# Antibody mutations at the surface of proteinase inhibitor I13

The target was proteinase inhibitor I13 from Pentapetalae.

Target sequence: MASICEQVEQGKTSWPELVGETGECAATTIKNENPLVNTRIILEGTVIPLIYICDRVLIWVNDKGITIQTPTIG

Starting antibody Fv, numbered sequentially along each chain: VH: QVQLVQSGAEVKKPGASVKVSCKAFGYTFTSHRMHWVRQAPGQGLEWVGWIRPYDGNTNYAQKFQGRVTMTRDTSISTAYMELSRLRSDDTAVYYCARETDYIPTLKIWGQGTMVTVSS VL: DIQMTQSPSSVSASVGDRVTIACRASESIANFLNWYQQRPGKAPQLLIYAASLLASGVPSRFSGSGSGTDFTLTINSLQPEDFATYYCQQDLTEPLTFGGGTKLEIK

Predicted starting complex, target first:
């Protein structure tokens, strides 16, 4: 049986079309299109560790909750 | 709409075990992690852990490691939390709570299950 | 584990007042901070996530601010339905931890 990481990577891994959508709408879309990923909404300017997480999609939003960069697995 | 319905109140003696159920409605049960959070009477909220129904993977707060077991039955969209070797300070309302589409923010909560442990 | 400390433990205020509630983390949690409202006899409900983002359906009189270790929930123009207990919760790392709660009583 493939690991969760292998299973996640067989699905969609990047969502350039979601830039400009609300982070919450983006999260719903991402979850629907690859149900194995976990999204996390992150406010612009937040300092986070530079580590790869195979089932995570960060959704970077501005102070109005609007997605400002392409959500991608990592 | 999305809803979590928990099993009824329980009264237990110290040393016993309790198993609380949480049945999910209105969404794909395996798509979101299920958390358990408890609240002693008149007190605050305490995280117990989560289960990922997709594969049964769990993560427990260290305080409960060795006493808690979280399971699920995907055929009936139900999560379970079992707490063993009960003591009086385990008296609390136990909530199941589902994450939003973005983790680990808890948006959908069950109604709570009161577990009373008394001699 | 990251300890979350809330103050005050209770506050009395009148309808129309502005109320602030403080939450402090024992170490930096950046802005990985959620706020919940719990009305008597009910489950908690999400108000604010990422320290300052308003959850869907929450009235705009609620706002959150802060980053690092010090956070504030503000209720502008307090309404009777805001009588509840408020909890902060960090979600940077597991175990997820909650503040001790702040009970808001309407005079």
């Amino acid at each position: 049986m493939a690991s969760i990481c292998e299973q996640v990577e067989q699905g969609k891994t990047s969502w350039p079309e979601l830039v400009g959508e609300t982070g919450e709408c983006a999260a719903t879309t991402i979850k629907n299109e690859n149900p194995l990923v976990n999204t996390r909404i992150i406010l612009e300017g937040t300092v986070i560790p530079l580590i790869y997480i195979c089932d995570r999609v960060l959704i970077w939003v501005n102070d109005k909750g609007i997605t400002i960069q392409t959500p991608t697995i990592g | 709409q999305v809803q979590l319905v928990q099993s009824g109140a329980e009264v237990k003696k110290p040393g016993a075990s309790v198993k609380v159920s949480c049945k999910a409605f209105g969404y794909t049960f395996t798509s979101h992690r299920m958390h358990w959070v408890r609240q002693a009477p008149g007190q605050g909220l305490e995280w117990v852990g989560w289960i990922r129904p997709y594969d049964g993977n769990t993560n427990y707060a260290q305080k409960f490691q060795g006493r808690v077991t979280m399971t699920r039955d995907t055929s009936i969209s139900t999560a379970y939390m079992e707490l063993s070797r009960l003591r009086s300070d385990d008296t609390a309302v136990y909530y199941c709570a589902r994450e939003t589409d973005y983790i680990p923010t808890l948006k959908i909560w069950g109604q709570g299950t009161m577990v009373t442990v008394s001699s | 584990d990251i300890q979350m400390t809330q103050s005050p433990s209770s506050v009395s205020a009148s309808v129309g007042d502005r109320v602030t509630i403080a939450c402090r983390a024992s170490e930096s949690i950046a802005n990985f901070l959620n706020w919940y409202q719990q009305r008597p006899g009910k489950a908690p409900q999400l108000l604010i996530y990422a320290a300052s983002l308003l959850a869907s359906g929450v009235p705009s009189r609620f706002s959150g601010s802060g980053s690092g270790t010090d956070f504030t929930l503000t209720i502008n123009s307090l309404q009777p339905e805001d009588f509840a207990t408020y909890y902060c919760q960090q979600d940077l790392t597991e175990p997820l931890t909650f503040g001790g709660g702040t009970k808001l009583e309407i005079k």

All structures and mutation effects described here came from computational prediction, and none was measured.

## The heavy-chain CDR3 and light-chain CDR2

The first design, heavy-chain Y102E, was expected to reduce affinity sharply relative to the starting antibody, which served as the reference until a better design replaced it. The tyrosine had rested against target E24, A27, T39 and I41. Glutamate made a backbone hydrogen bond with target I41, but gave up A27 and T39 and put a negative charge beside E24. Neighboring heavy-chain I103 also lost its backbone hydrogen bond to target T39. Charge repulsion and the missing ring probably both contributed.

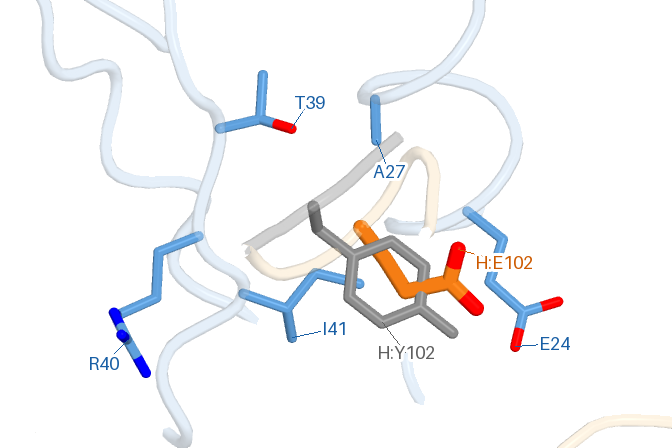
Heavy-chain Y102E with target E24, A27, T39, R40 and I41, showing the old side chain in gray, the new one in orange and target residues in blue. Only one of the repeated predictions is pictured each time, with dashes for its possible hydrogen bonds; some don't hold up in repeat predictions, and the text doesn't count them.

With light-chain A55R, predicted binding was essentially unchanged, and the mutation was not kept. Arginine, like alanine, only grazed target E24, and no salt bridge formed. Light-chain S56 gained a backbone hydrogen bond to that glutamate, with no evident benefit.

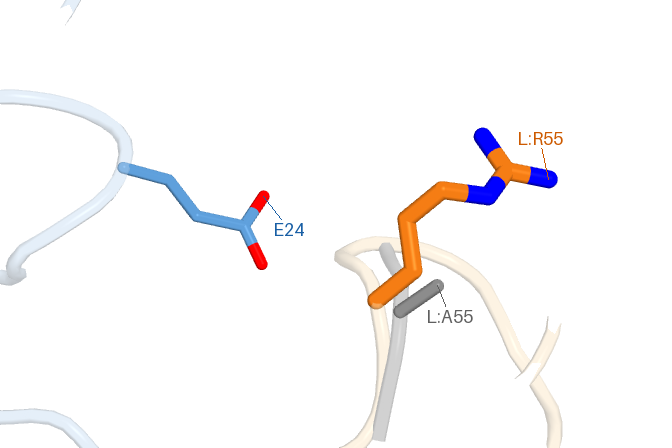
Light-chain A55R beside target E24.

Heavy-chain P104N was expected to enhance affinity, and this design became the reference. Neither proline nor asparagine did more than brush target R40, so direct contact did not explain the gain. Elsewhere, heavy-chain I103 settled against target R40 and heavy-chain H32 against target K31, while heavy-chain Y102 left target E24. Proline restricts the backbone, and replacing it may have let the loop sit more comfortably.

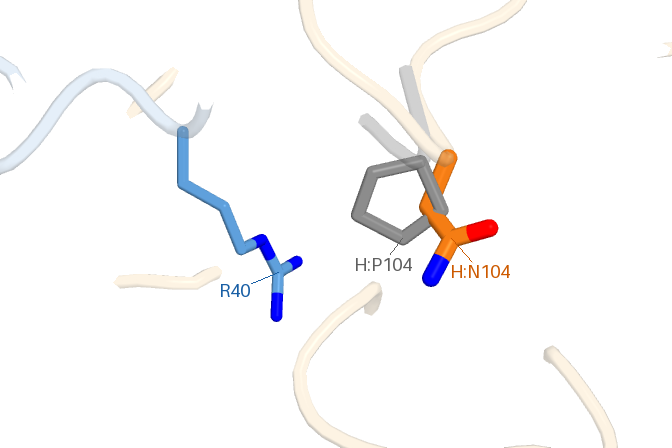
Heavy-chain P104N beside target R40.

Light-chain A50F was expected to hurt binding badly and was dropped. The alanine had been just within reach of target I41 and L43. Such hydrophobic neighbors might seem to suit phenylalanine, but the mutant could not be placed reliably on the target. The ring may have lacked room, although there were no dependable contacts to confirm this.

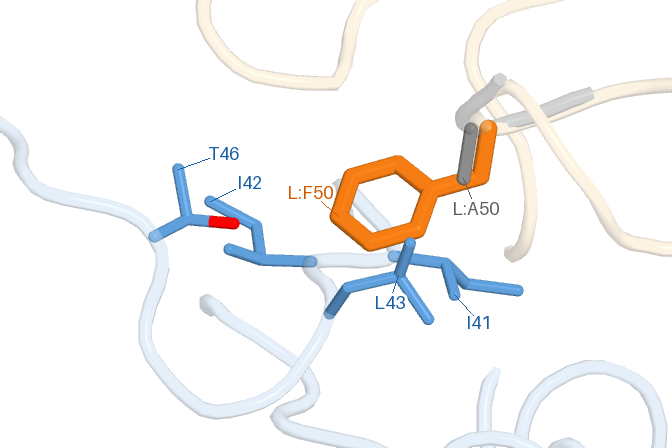
Light-chain A50F laid onto the reference pose, with target I41, I42, L43 and T46.

Predicted binding was also greatly reduced by heavy-chain D101E, so aspartate stayed. Both residues packed against target A27 and T28 and made a backbone hydrogen bond with T39, but only aspartate hydrogen-bonded to T28. The extra methylene probably carried the carboxylate out of position. Preserving charge does not necessarily preserve hydrogen-bond geometry.

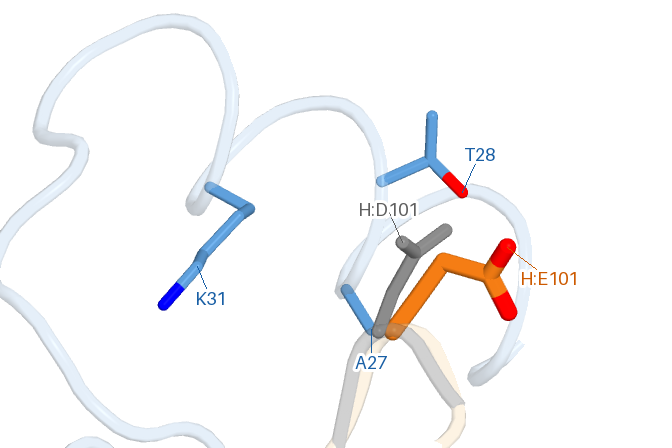
Heavy-chain D101E with target A27, T28 and K31.

## The light-chain CDR1 and the strand around target R40

Light-chain N31T improved predicted binding and joined heavy-chain P104N in the reference. Asparagine had touched target L43 and hydrogen-bonded to T46. Threonine kept a hydrogen bond to target T46 and packed against that same residue, plausibly because it offers a hydroxyl and a methyl on one short side chain. The gain came despite heavy-chain Y54 losing contact with target L36.

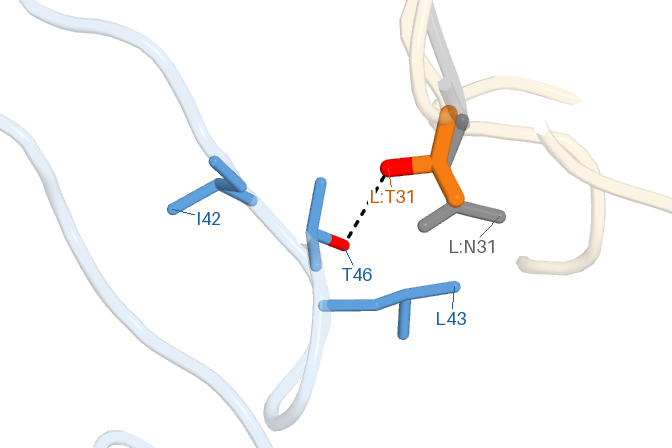
Light-chain N31T with target I42, L43 and T46.

Heavy-chain I103Y left predicted binding about the same, and the reference stood. Isoleucine had packed against target N38 and R40, with its backbone hydrogen-bonded to that of T39. Tyrosine instead lay against target R40 and I41, and the antibody shifted. Heavy-chain R52 reached target L36 and heavy-chain R33 formed a salt bridge with target D55, while contacts with target K31 and A27 were lost. The gains and losses apparently balanced.

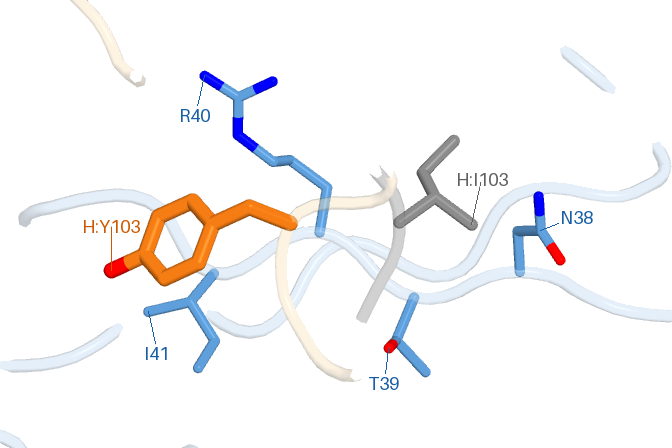
Heavy-chain I103Y with target N38, T39, R40 and I41.

Combining heavy-chain I103Y with light-chain F32W and D91V was expected to reduce affinity, and the design was set aside. In a shifted pose, the tyrosine moved over to target I42, L43 and T46. Light-chain F32 had covered target R40 and I42, whereas tryptophan contacted I42, T46, I48 and the backbone of V47. Valine had no stable partner, forfeiting the aspartate's salt bridge and hydrogen bond to target R40.

Target R40 also ended up near the like charge of heavy-chain R33, and heavy-chain D101 let go of target T28. These changes may have outweighed the new packing, but no single mutation could be blamed.

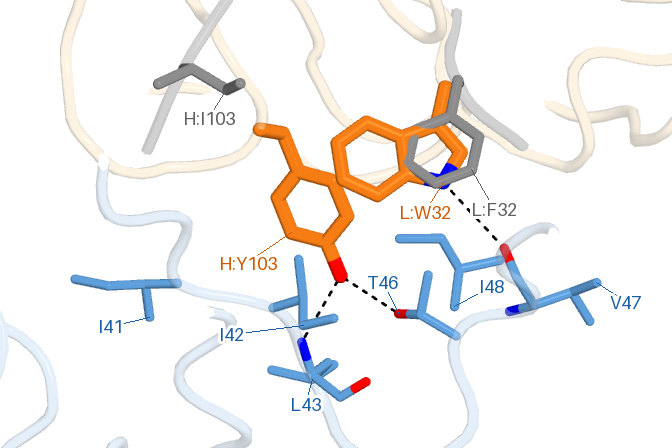
Heavy-chain I103Y and light-chain F32W, with the old antibody laid onto the new pose beside target I41, I42, L43, T46, V47 and I48.

Light-chain T31F caused a large reduction in predicted binding and was rejected. Phenylalanine packed against target L43 and T46 but could not supply threonine's hydrogen bond to T46. Heavy-chain H32 and D101 also lost their packing with target K31, suggesting that the added bulk disturbed the fit beyond its own site.

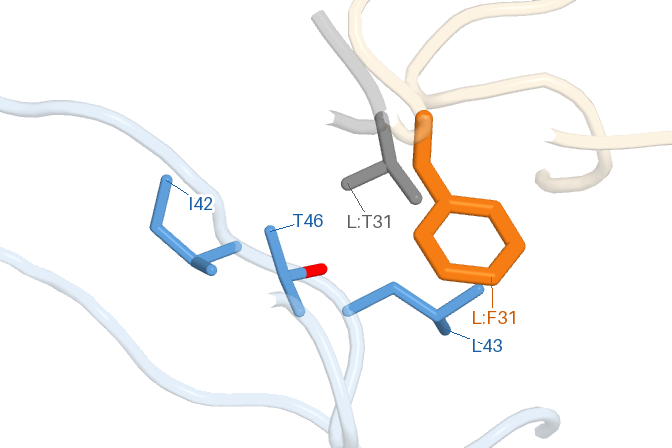
Light-chain T31F with target I42, L43 and T46.

A design carrying heavy-chain H32Q with light-chain T31Y and Y49R was expected to hurt binding severely and was not adopted. In the reference, heavy-chain H32 touched target K31, light-chain T31 hydrogen-bonded to target T46, and light-chain Y49, a framework residue, lay against target I41 and E24 and hydrogen-bonded to the latter. The mutant gave no trustworthy pose, so its contacts and each mutation's share of the loss remained unknown.

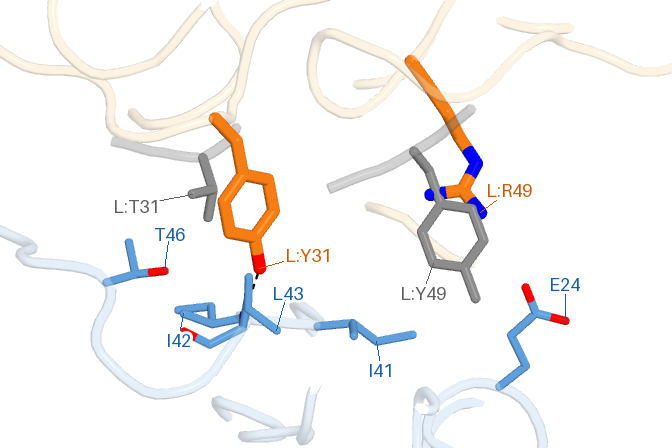
Light-chain T31Y and Y49R with target E24, I41, I42, L43 and T46.

Combining heavy-chain I103Y with light-chain E94S and L96Y was expected to enhance affinity, and all three mutations entered the reference. Heavy-chain Y103 again traded the isoleucine's contacts with target N38 and T39 for I41, while staying against R40. The antibody shifted, bringing heavy-chain R33 onto target N38 and heavy-chain R52 onto target L36, as heavy-chain S31 and H32 left target K31.

Neither light-chain position made a lasting target contact before or after mutation. Since heavy-chain I103Y alone had been neutral, one or both light-chain mutations presumably helped indirectly, perhaps by supporting the loops in the shifted pose. Their effects were not separated.

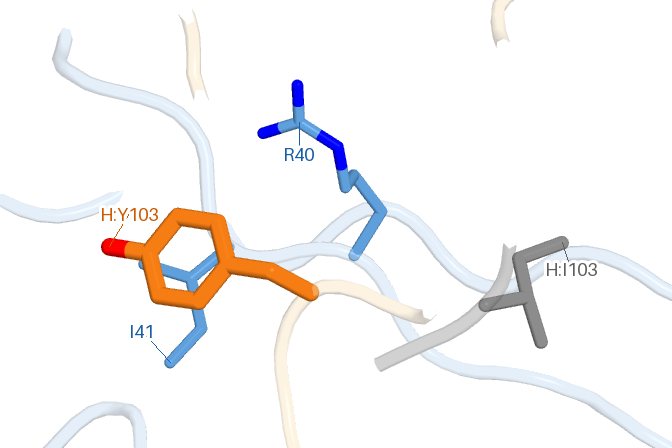
Heavy-chain I103Y, with the old antibody laid onto the new pose beside target R40 and I41.

On this new reference, light-chain T31Y strongly reduced predicted binding, and threonine was retained. The threonine now made a backbone hydrogen bond with target R40. Tyrosine exchanged it for packing against target I42, L43 and T46 and a hydrogen bond to the L43 backbone, while light-chain D91 regained its salt bridge with target R40. These added contacts did not explain the loss. Together with the phenylalanine result, it suggested that a large ring fitted poorly here, even one bearing a hydroxyl.

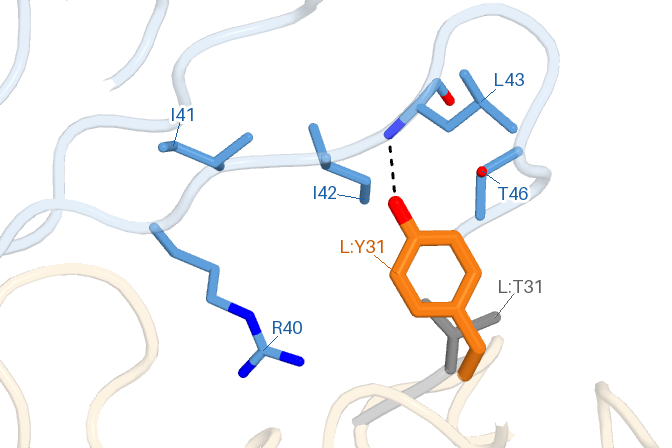
Light-chain T31Y with target R40, I41, I42, L43 and T46.

## The heavy-chain CDR1 and CDR2 near target L36 and N38

Heavy-chain R52H was expected to hurt binding and was not carried forward. Arginine had packed against target L36, hydrogen-bonded to its backbone and formed a salt bridge with target D55. Histidine made only a hydrogen bond to the backbone of target P35, and heavy-chain N104 lost the hydrogen bond it had by then acquired to target N38. Being shorter and mostly uncharged, histidine probably could not span the same partners.

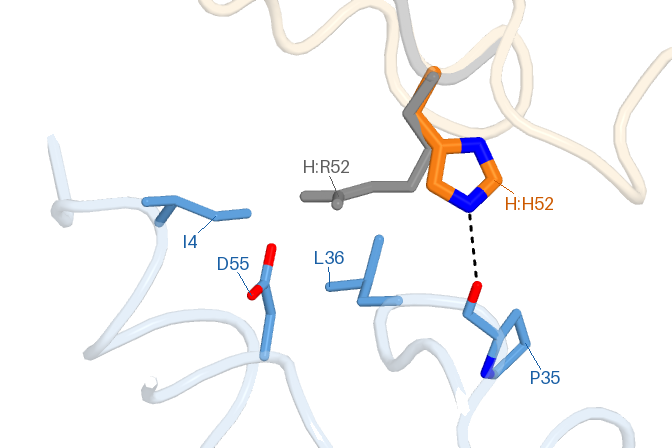
Heavy-chain R52H with target I4, P35, L36 and D55.

Predicted binding was little changed by heavy-chain N57H, so the reference kept asparagine. Both side chains rested against target I4, a contact that seemed to tolerate either shape.

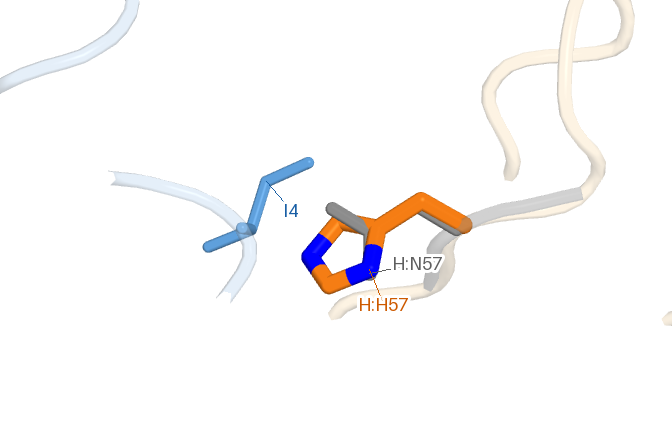
Heavy-chain N57H beside target I4.

Heavy-chain R33L was expected to reduce affinity greatly and was discarded. Leucine packed against target N38 as arginine had, but heavy-chain E99 and N104 lost their hydrogen bonds to that residue. Heavy-chain D101 also lost a backbone hydrogen bond with target K31. The salt bridge between light-chain D91 and target R40 returned without compensating. Arginine may therefore have organized the surrounding polar network in a way that leucine could not.

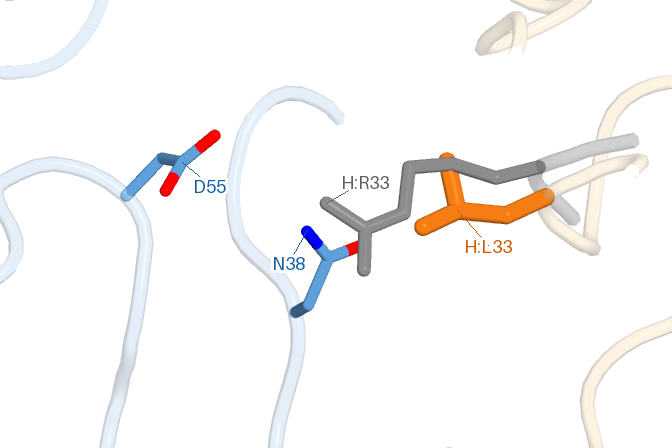
Heavy-chain R33L with target N38 and D55.

## The interface as a whole

The best design carried heavy-chain I103Y and P104N with light-chain N31T, E94S and L96Y. Its predicted binding was greatly improved over the starting antibody, and its interface was modelled with confidence.

Final sequence: VH: QVQLVQSGAEVKKPGASVKVSCKAFGYTFTSHRMHWVRQAPGQGLEWVGWIRPYDGNTNYAQKFQGRVTMTRDTSISTAYMELSRLRSDDTAVYYCARETDYYNTLKIWGQGTMVTVSS VL: DIQMTQSPSSVSASVGDRVTIACRASESIATFLNWYQQRPGKAPQLLIYAASLLASGVPSRFSGSGSGTDFTLTINSLQPEDFATYYCQQDLTSPYTFGGGTKLEIK

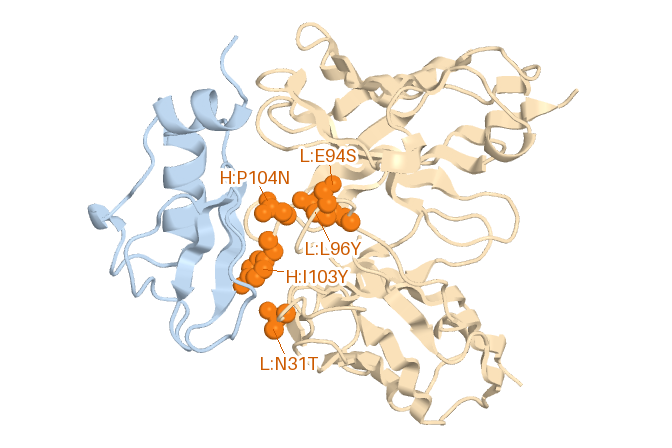
The final complex, with the target in pale blue, the antibody in pale orange and side chains that differ from the start as orange spheres.

The predictions favored aromatic packing along the target stretch from R40 to I42, supplied by heavy-chain Y102 and Y103 and light-chain F32, although Y103 gave no advantage alone. Beside it, they favored a polar network around target N38, involving heavy-chain R33, E99 and N104, and a long, positive side chain at heavy-chain position 52 to reach target L36 and D55. Short polar residues were preferred at light-chain position 31 (threonine) and, when tested before the pose shifted, heavy-chain position 101 (aspartate). Light-chain A30 and L92 added hydrophobic contacts with target I48, P49 and I51, but were never varied.

The predictions disfavored an acidic residue at heavy-chain position 102 beside target E24, large rings at light-chain positions 31 and 50, and the shorter replacements tried for heavy-chain R33 and R52. Extra contacts alone were a poor guide, since several designs gained packing or a salt bridge while their predicted binding fell.